# A minibinder against deoxynucleotide monophosphate kinase

A phenylalanine on a helix lay at the centre of the binding site on deoxynucleotide monophosphate kinase from Methylocella tundrae. Small side chains surrounded it, with two arginines and a tyrosine farther along.

Target sequence: MTAVEWRGPRLIGFAGRAGAGKTTAARYLCERYGFTRVRFAGPLKDMMRALGLTDAEVEGDRKEAPCDLLCGRTPRQAMQWLGTEWGRDLLGPDFWVEAWSRQAQGVLVAGGRVAIDDVRFLNEASKIWGFGGIVVKIVAEGAAPPPASHRSEEQGFPYDLTIENPHDGLLALHHGINMLNCSAAFGDAVRRRYWRQHLGDHAAGVDAPLSHAEACGDPGDTKSR

Starting binder, 63 residues: PEEWEFSDTPASDLDPEDVLEILEEFAELGLVRLDEEARRSVRGGRFSLYVNQPRFFAWLASQ

Structure prediction before any mutation:
Amino acid sequence: MTAVEWRGPRLIGFAGRAGAGKTTAARYLCERYGFTRVRFAGPLKDMMRALGLTDAEVEGDRKEAPCDLLCGRTPRQAMQWLGTEWGRDLLGPDFWVEAWSRQAQGVLVAGGRVAIDDVRFLNEASKIWGFGGIVVKIVAEGAAPPPASHRSEEQGFPYDLTIENPHDGLLALHHGINMLNCSAAFGDAVRRRYWRQHLGDHAAGVDAPLSHAEACGDPGDTKSR
Amino acid sequence: PEEWEFSDTPASDLDPEDVLEILEEFAELGLVRLDEEARRSVRGGRFSLYVNQPRFFAWLASQ
Repeated sequence: MTAVEWRGPRLIGFAGRAGAGKTTAARYLCERYGFTRVRFAGPLKDMMRALGLTDAEVEGDRKEAPCDLLCGRTPRQAMQWLGTEWGRDLLGPDFWVEAWSRQAQGVLVAGGRVAIDDVRFLNEASKIWGFGGIVVKIVAEGAAPPPASHRSEEQGFPYDLTIENPHDGLLALHHGINMLNCSAAFGDAVRRRYWRQHLGDHAAGVDAPLSHAEACGDPGDTKSR
Repeated sequence: PEEWEFSDTPASDLDPEDVLEILEEFAELGLVRLDEEARRSVRGGRFSLYVNQPRFFAWLASQ
């Protein structure tokens, strides 16, 4: 039924406040365009599951409940300590980013596409950019809500573009994703035409490489469009 | 109107008059709307214009 393929970036991170629609946007990429969700928190949550915590305790309605395995603490508190106090503070600020990058690289090398719905820090955004990805900020209408209370909720890093999410929800997010695809494909098409015209005026021919393509997981193909 | 998607991407690294020549060809093919606001955006270093999504992706696939 789908007429339009994904022609946009293969790696897309969503930033924005809690409840802005980041997970909804990432889900749409996965369901509509075949992206794989690879979250920065993924390795941390996998560690909690390896201890024997259930999905309800890690992601669901038991996350805020005292947990006997955690000596009466909640899974939320344990994950905050594991993520911030142990991972970022003790091991280093890039620890979780590097763990994420191993998983994301695996997907990209296999020819896949990666969506991230939990971009919160500059070093995460920087790693996305280093892989040739983009960071998209989702801005929810009327969402000037309560401030973050934990230092793991960093703000004030740059982004490549914005999707507005008014309160009517899914339609605006889906439209914003589709606009992103069209804009990316269009910009690329104009640039390919522009550079082929300029390179075609020289003896170098139409096969002269475009440096942009090697960053997006197509390294063996020297023919550029 | 639902076939038309607004595109807004940076282009400050490109010569705007050469970009406009390309966009005029695209407009003749029915791929874009190239009105005076769109032309101003290109001269200001951005592609801010409407693109006909079905026609554009069909054209792209034929290239």

Every structure here was computed, and every verdict on binding was a prediction drawn from a modelled interface rather than a measurement.

That phenylalanine, target Phe186, met binder Leu23, Phe26, Val32, Leu49, Val51 and Phe56. Below, residues numbered above 170 belong to the target, and the rest to the binder unless marked otherwise. Each candidate was made from the parent, the best design so far.

1. Tyrosine in place of Asp18 and leucine in place of Phe57 were predicted to diminish binding sharply. Asp18 had touched Tyr194 and hydrogen-bonded to His198, while Phe57 had lain against target Val4, Arg7, Asn181, Cys182 and Ala185. The candidate could not be placed reliably, so its own contacts were unknown.

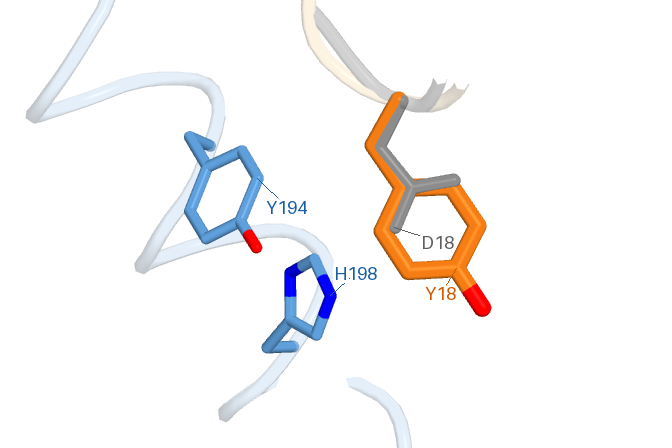
Tyrosine (orange) in place of Asp18 (gray), on the parent's pose, near target Tyr194 and His198 (blue). In every panel, a dashed line is a polar contact in that particular model; the text follows the consensus of the predictions, so the two can differ.

2. With alanine in place of Ser7, tyrosine in place of Val51 and glutamate in place of Trp59, the complex was predicted to be greatly destabilized. No dependable arrangement emerged. Alanine could not keep Ser7's side-chain hydrogen bonding to Ser183, and tyrosine may have overfilled valine's space against Cys182 and Phe186.

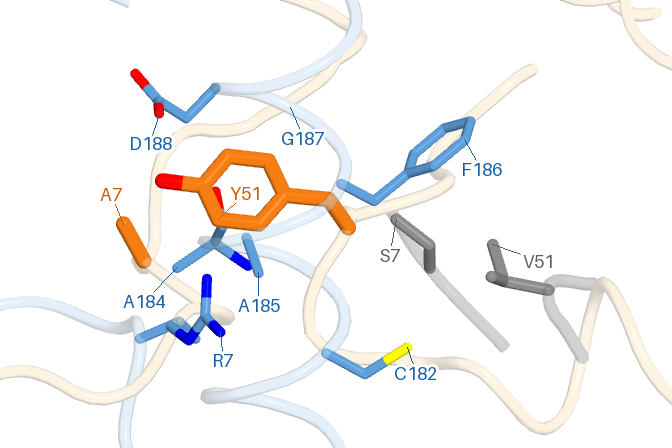
Tyrosine in place of Val51 and alanine in place of Ser7, on the parent's pose, near target Cys182 and Phe186.

3. Lysine in place of Glu25 came with alanine in place of Val51, and predicted binding diminished steeply. The binder's position was uncertain, but lysine put a positive charge where glutamate had formed a salt bridge with Arg193, and alanine offered Cys182 and Phe186 less nonpolar surface.

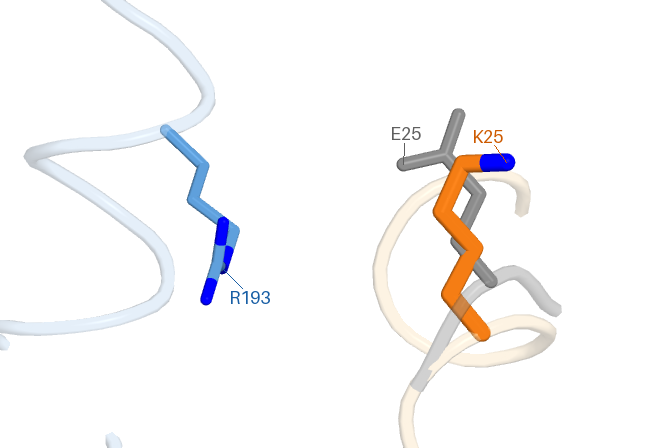
Lysine in place of Glu25, near target Arg193.

4. Isoleucine in place of Asp15, leucine in place of Ile22 and tyrosine in place of Phe47 were predicted to destabilize the complex severely. Asp15 and Ile22 had both touched Tyr194, while Phe47 had rested on Gly187 and Val190, where an added hydroxyl might have lacked a partner. Without a trustworthy model, the cause stayed open.

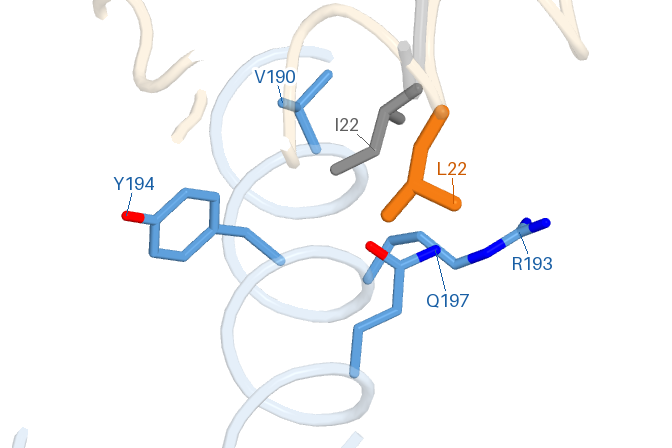
Leucine in place of Ile22, on the parent's pose, near target Arg193, Tyr194 and Gln197.

5. Glutamine in place of Thr9 and aspartate in place of Ser12 left predicted binding essentially unchanged. Threonine had simply touched Ser183, whereas glutamine hydrogen-bonded to its backbone and side chain. Position 12 made no lasting contact either way. The new bonds perhaps only replaced bonds to water, and the parent was kept.

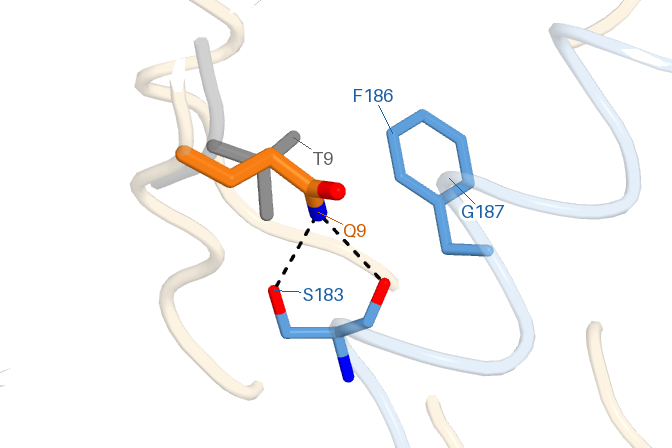
Glutamine in place of Thr9, near target Ser183, Phe186 and Gly187.

6. Leucine in place of Phe6, together with histidine in place of Phe57, was predicted to diminish binding greatly. Phe6 had only grazed Met179 and Ser183, whereas Phe57 had covered a largely nonpolar patch. A smaller, more polar ring may have suited that patch poorly, though no reliable structure showed this.

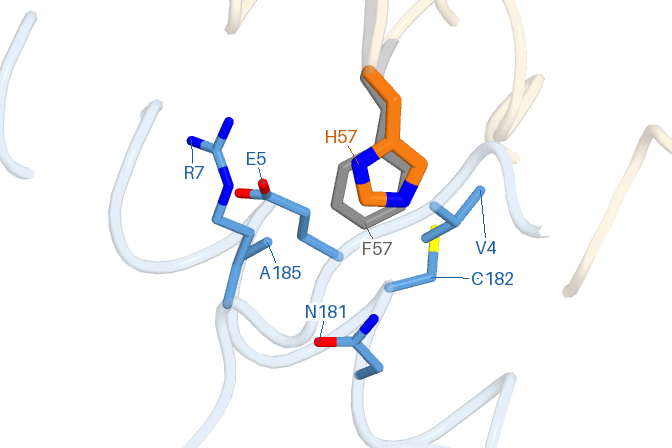
Histidine in place of Phe57, on the parent's pose, near target Val4, Cys182 and Ala185.

7. Leucine in place of Glu5 and valine in place of Ser7 were predicted to boost binding strongly. On the first strand, Glu5's hydrogen bond to His175 gave way to leucine lying against Asn178, Met179 and Cys182, while valine touched Ser183 without serine's hydrogen bond. Burying nonpolar surface plausibly outweighed those bonds and the backbone bonds lost at Arg191 and Tyr194. Both changes were carried forward, their separate shares unknown.

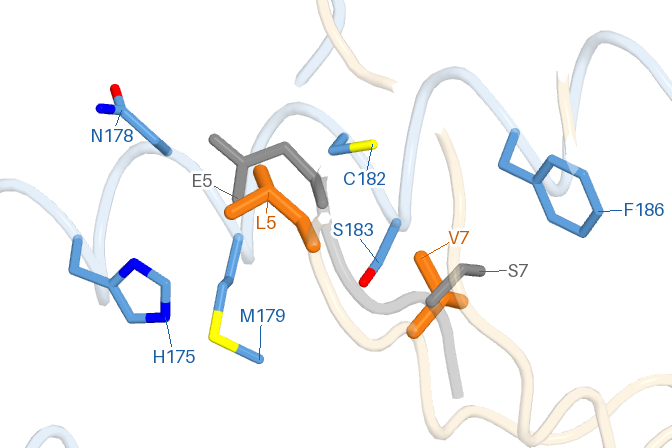
Leucine in place of Glu5 and valine in place of Ser7, near target His175, Met179, Cys182 and Ser183.

8. The next candidate had tyrosine in place of Val32 and glutamine in place of Leu60, a pair predicted to destabilize the complex badly. Val32 had bordered Phe186, and Leu60 had leaned on target Arg7. Crowding or lost nonpolar contact were possible causes, but the binder could not be positioned with confidence.

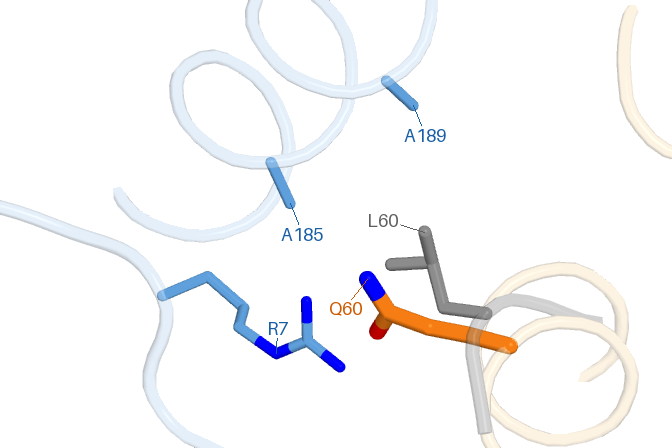
Glutamine in place of Leu60, on the parent's pose, near target Arg7, Ala185 and Ala189.

9. With tyrosine in place of Asp15 and tryptophan in place of Phe56, binding was predicted to diminish sharply. Tyr15 engaged Tyr194 more fully, and tryptophan kept phenylalanine's partners, Ala185, Phe186 and Ala189, so the local contacts did not explain the result. Elsewhere Phe26 lost Phe186 and Val19 lost Val190, suggesting that the added bulk shifted neighbouring residues.

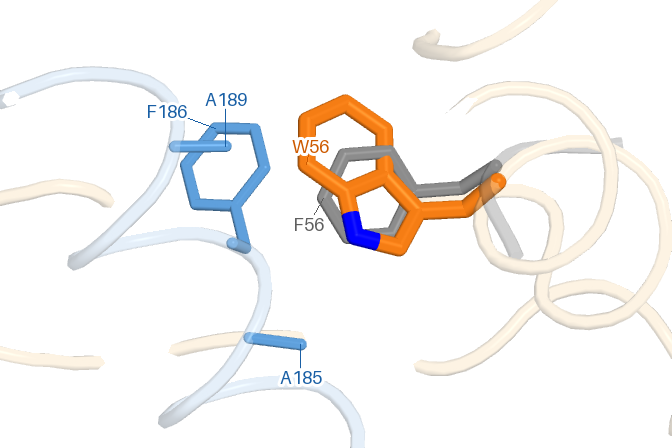
Tryptophan in place of Phe56, near target Ala185, Phe186 and Ala189.

10. Glutamate in place of Asp18, aspartate in place of Glu25 and leucine in place of Val51 were predicted to destabilize the complex. Glu18 still hydrogen-bonded to His198, but the shorter Asp25 lost the Arg193 salt bridge, and Leu51 kept Phe186 while losing Cys182. Each change preserved chemical class, so reach and shape probably mattered.

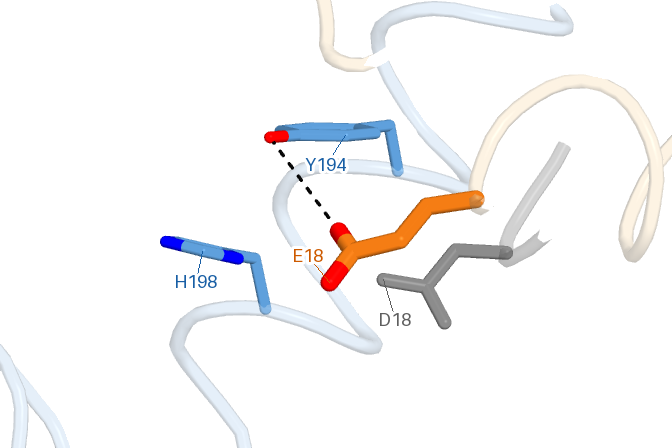
Glutamate in place of Asp18, near target Tyr194 and His198.

11. Isoleucine in place of Leu14 accompanied tyrosine in place of Phe57, and predicted binding diminished. Ile14 added contact with Arg191. Tyr57 hydrogen-bonded to the Cys182 backbone but lost Asn181 and Ala185, so accommodating its hydroxyl may have unseated the ring.

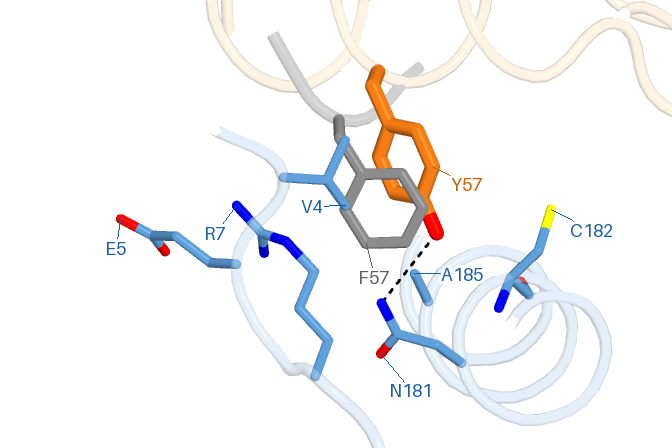
Tyrosine in place of Phe57, near target Val4, Asn181, Cys182 and Ala185.

12. Phenylalanine in place of Leu49 and leucine in place of Phe57 were predicted to destabilize the complex greatly. Position 49 still met Phe186, but Leu57 retained only target Val4, losing Asn181, Cys182 and Ala185. Leucine seemed too small for that patch, although Phe47 also lost Phe186, possibly displaced by the new ring.

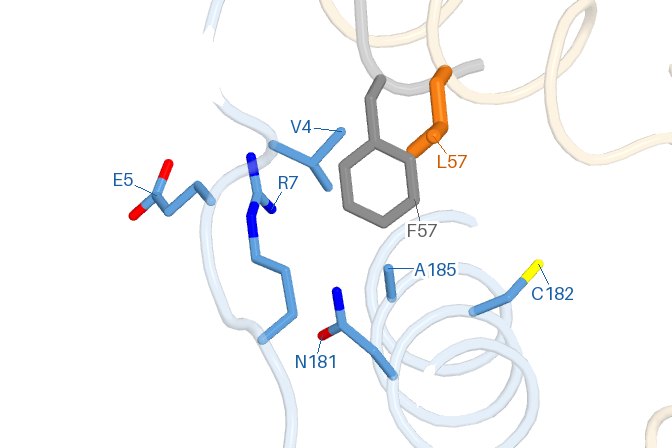
Leucine in place of Phe57, near target Val4, Asn181, Cys182 and Ala185.

13. Glutamine in place of Thr9, leucine in place of Ile22 and glutamate in place of Gln53 were predicted to stabilize the complex. Gln9 hydrogen-bonded to Ser183, where this parent's threonine had no stable contact. Leu22 kept Arg193 and Tyr194 and reached Gln197, while Glu53 stayed against target Val4. All three were carried forward. The first two had appeared in candidates 5 and 4 respectively, a reminder that a group's outcome need not describe each member.

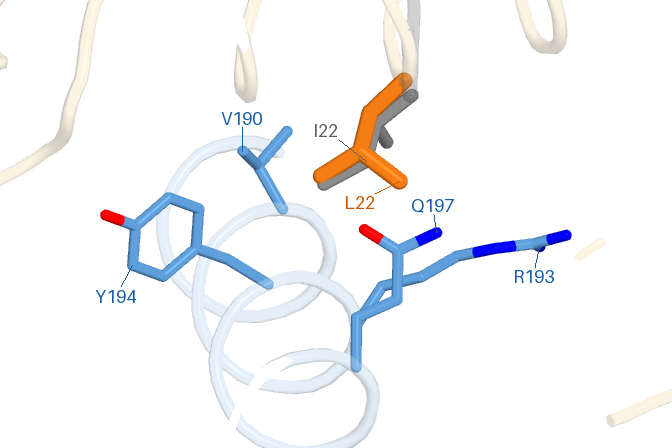
Leucine in place of Ile22, near target Arg193, Tyr194 and Gln197.

14. With glycine in place of Leu5, valine in place of Phe47 and proline in place of Phe56, predicted binding diminished drastically. No credible placement was found. The changes removed leucine's side chain from Met179 and two rings from Phe186, and proline may also have distorted the third helix.

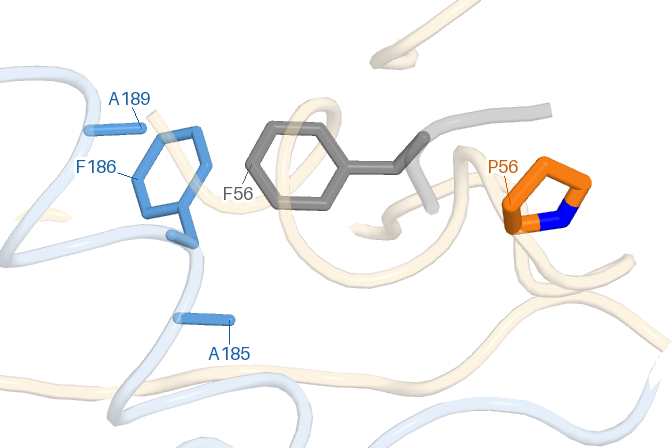
Proline in place of Phe56, on the parent's pose, near target Ala185, Phe186 and Ala189.

15. Alanine in place of Gln9 and glutamine in place of Leu22 were predicted to diminish binding. The binder sat differently: position 9 left Ser183 and merely brushed Ala189, while position 22 moved from around Tyr194 to Met179 and Ser183. Losing both hydrogen bonds and a nonpolar side chain may have made the earlier arrangement less favorable.

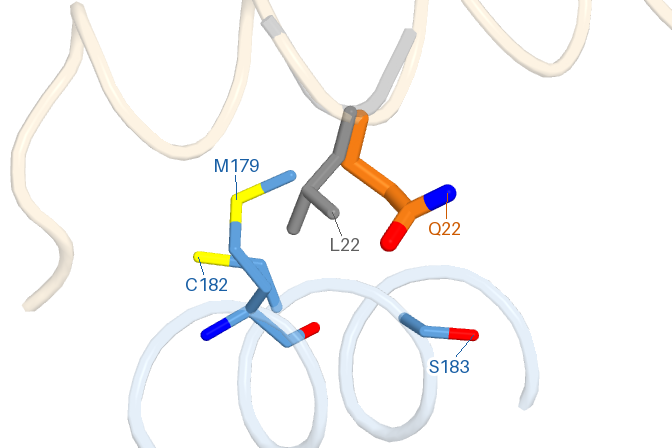
Glutamine in place of Leu22, with the parent laid onto the candidate's pose, near target Met179, Cys182 and Ser183.

16. Arginine in place of Gln9, glutamine in place of Asp13 and aspartate in place of Phe56 were predicted to destabilize the complex severely. The geometry was unresolved, but neutral glutamine could not reproduce Asp13's salt bridge with Arg191, and aspartate was probably ill suited to Phe56's nonpolar surroundings.

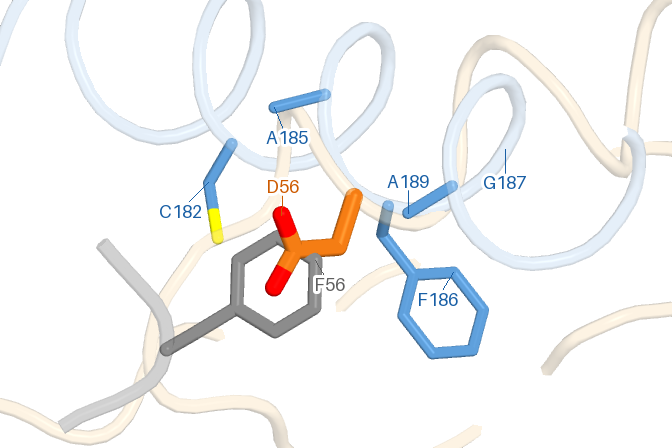
Aspartate in place of Phe56, on the parent's pose, near target Ala185, Phe186 and Ala189.

Candidate 13 was the best overall, predicted to bind far better than the start. It carried Leu5, Val7, Gln9, Leu22 and Glu53, and its interface was modelled with confidence.

Final sequence: PEEWLFVDQPASDLDPEDVLELLEEFAELGLVRLDEEARRSVRGGRFSLYVNEPRFFAWLASQ

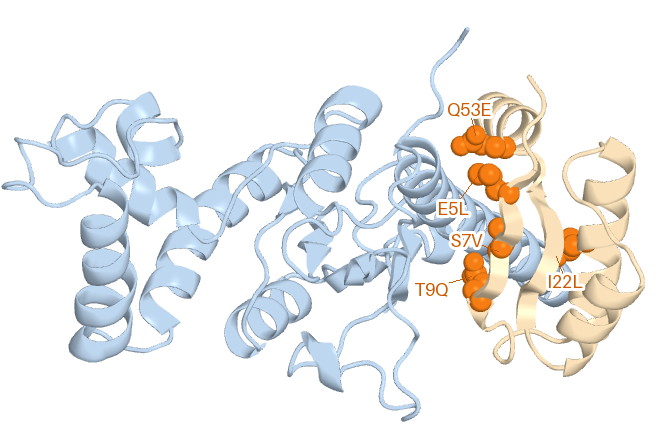
The whole final complex, with the target pale blue, the binder pale orange and side chains differing from the start as orange spheres.

The predictions favored a fitted nonpolar surface around target Phe186, built from binder Leu23, Phe26, Val32, Phe47, Leu49, Val51 and Phe56. They favored extending it with aliphatic side chains at positions 5 and 7, along Met179 to Ser183, and keeping phenylalanine at 57. At the rim, the preferred design paired Asp13 with Arg191, Glu25 with Arg193, Asp18 with His198 and Gln9 with Ser183, and laid Leu22 against Tyr194. Because changes always came in groups, each preference remained an inference. The predictions argued against enlarging, shrinking or adding polarity to the side chains at positions 32, 47, 49, 51, 56 and 57, and against shortening, neutralizing or reversing the charge of the acids facing the target's arginines.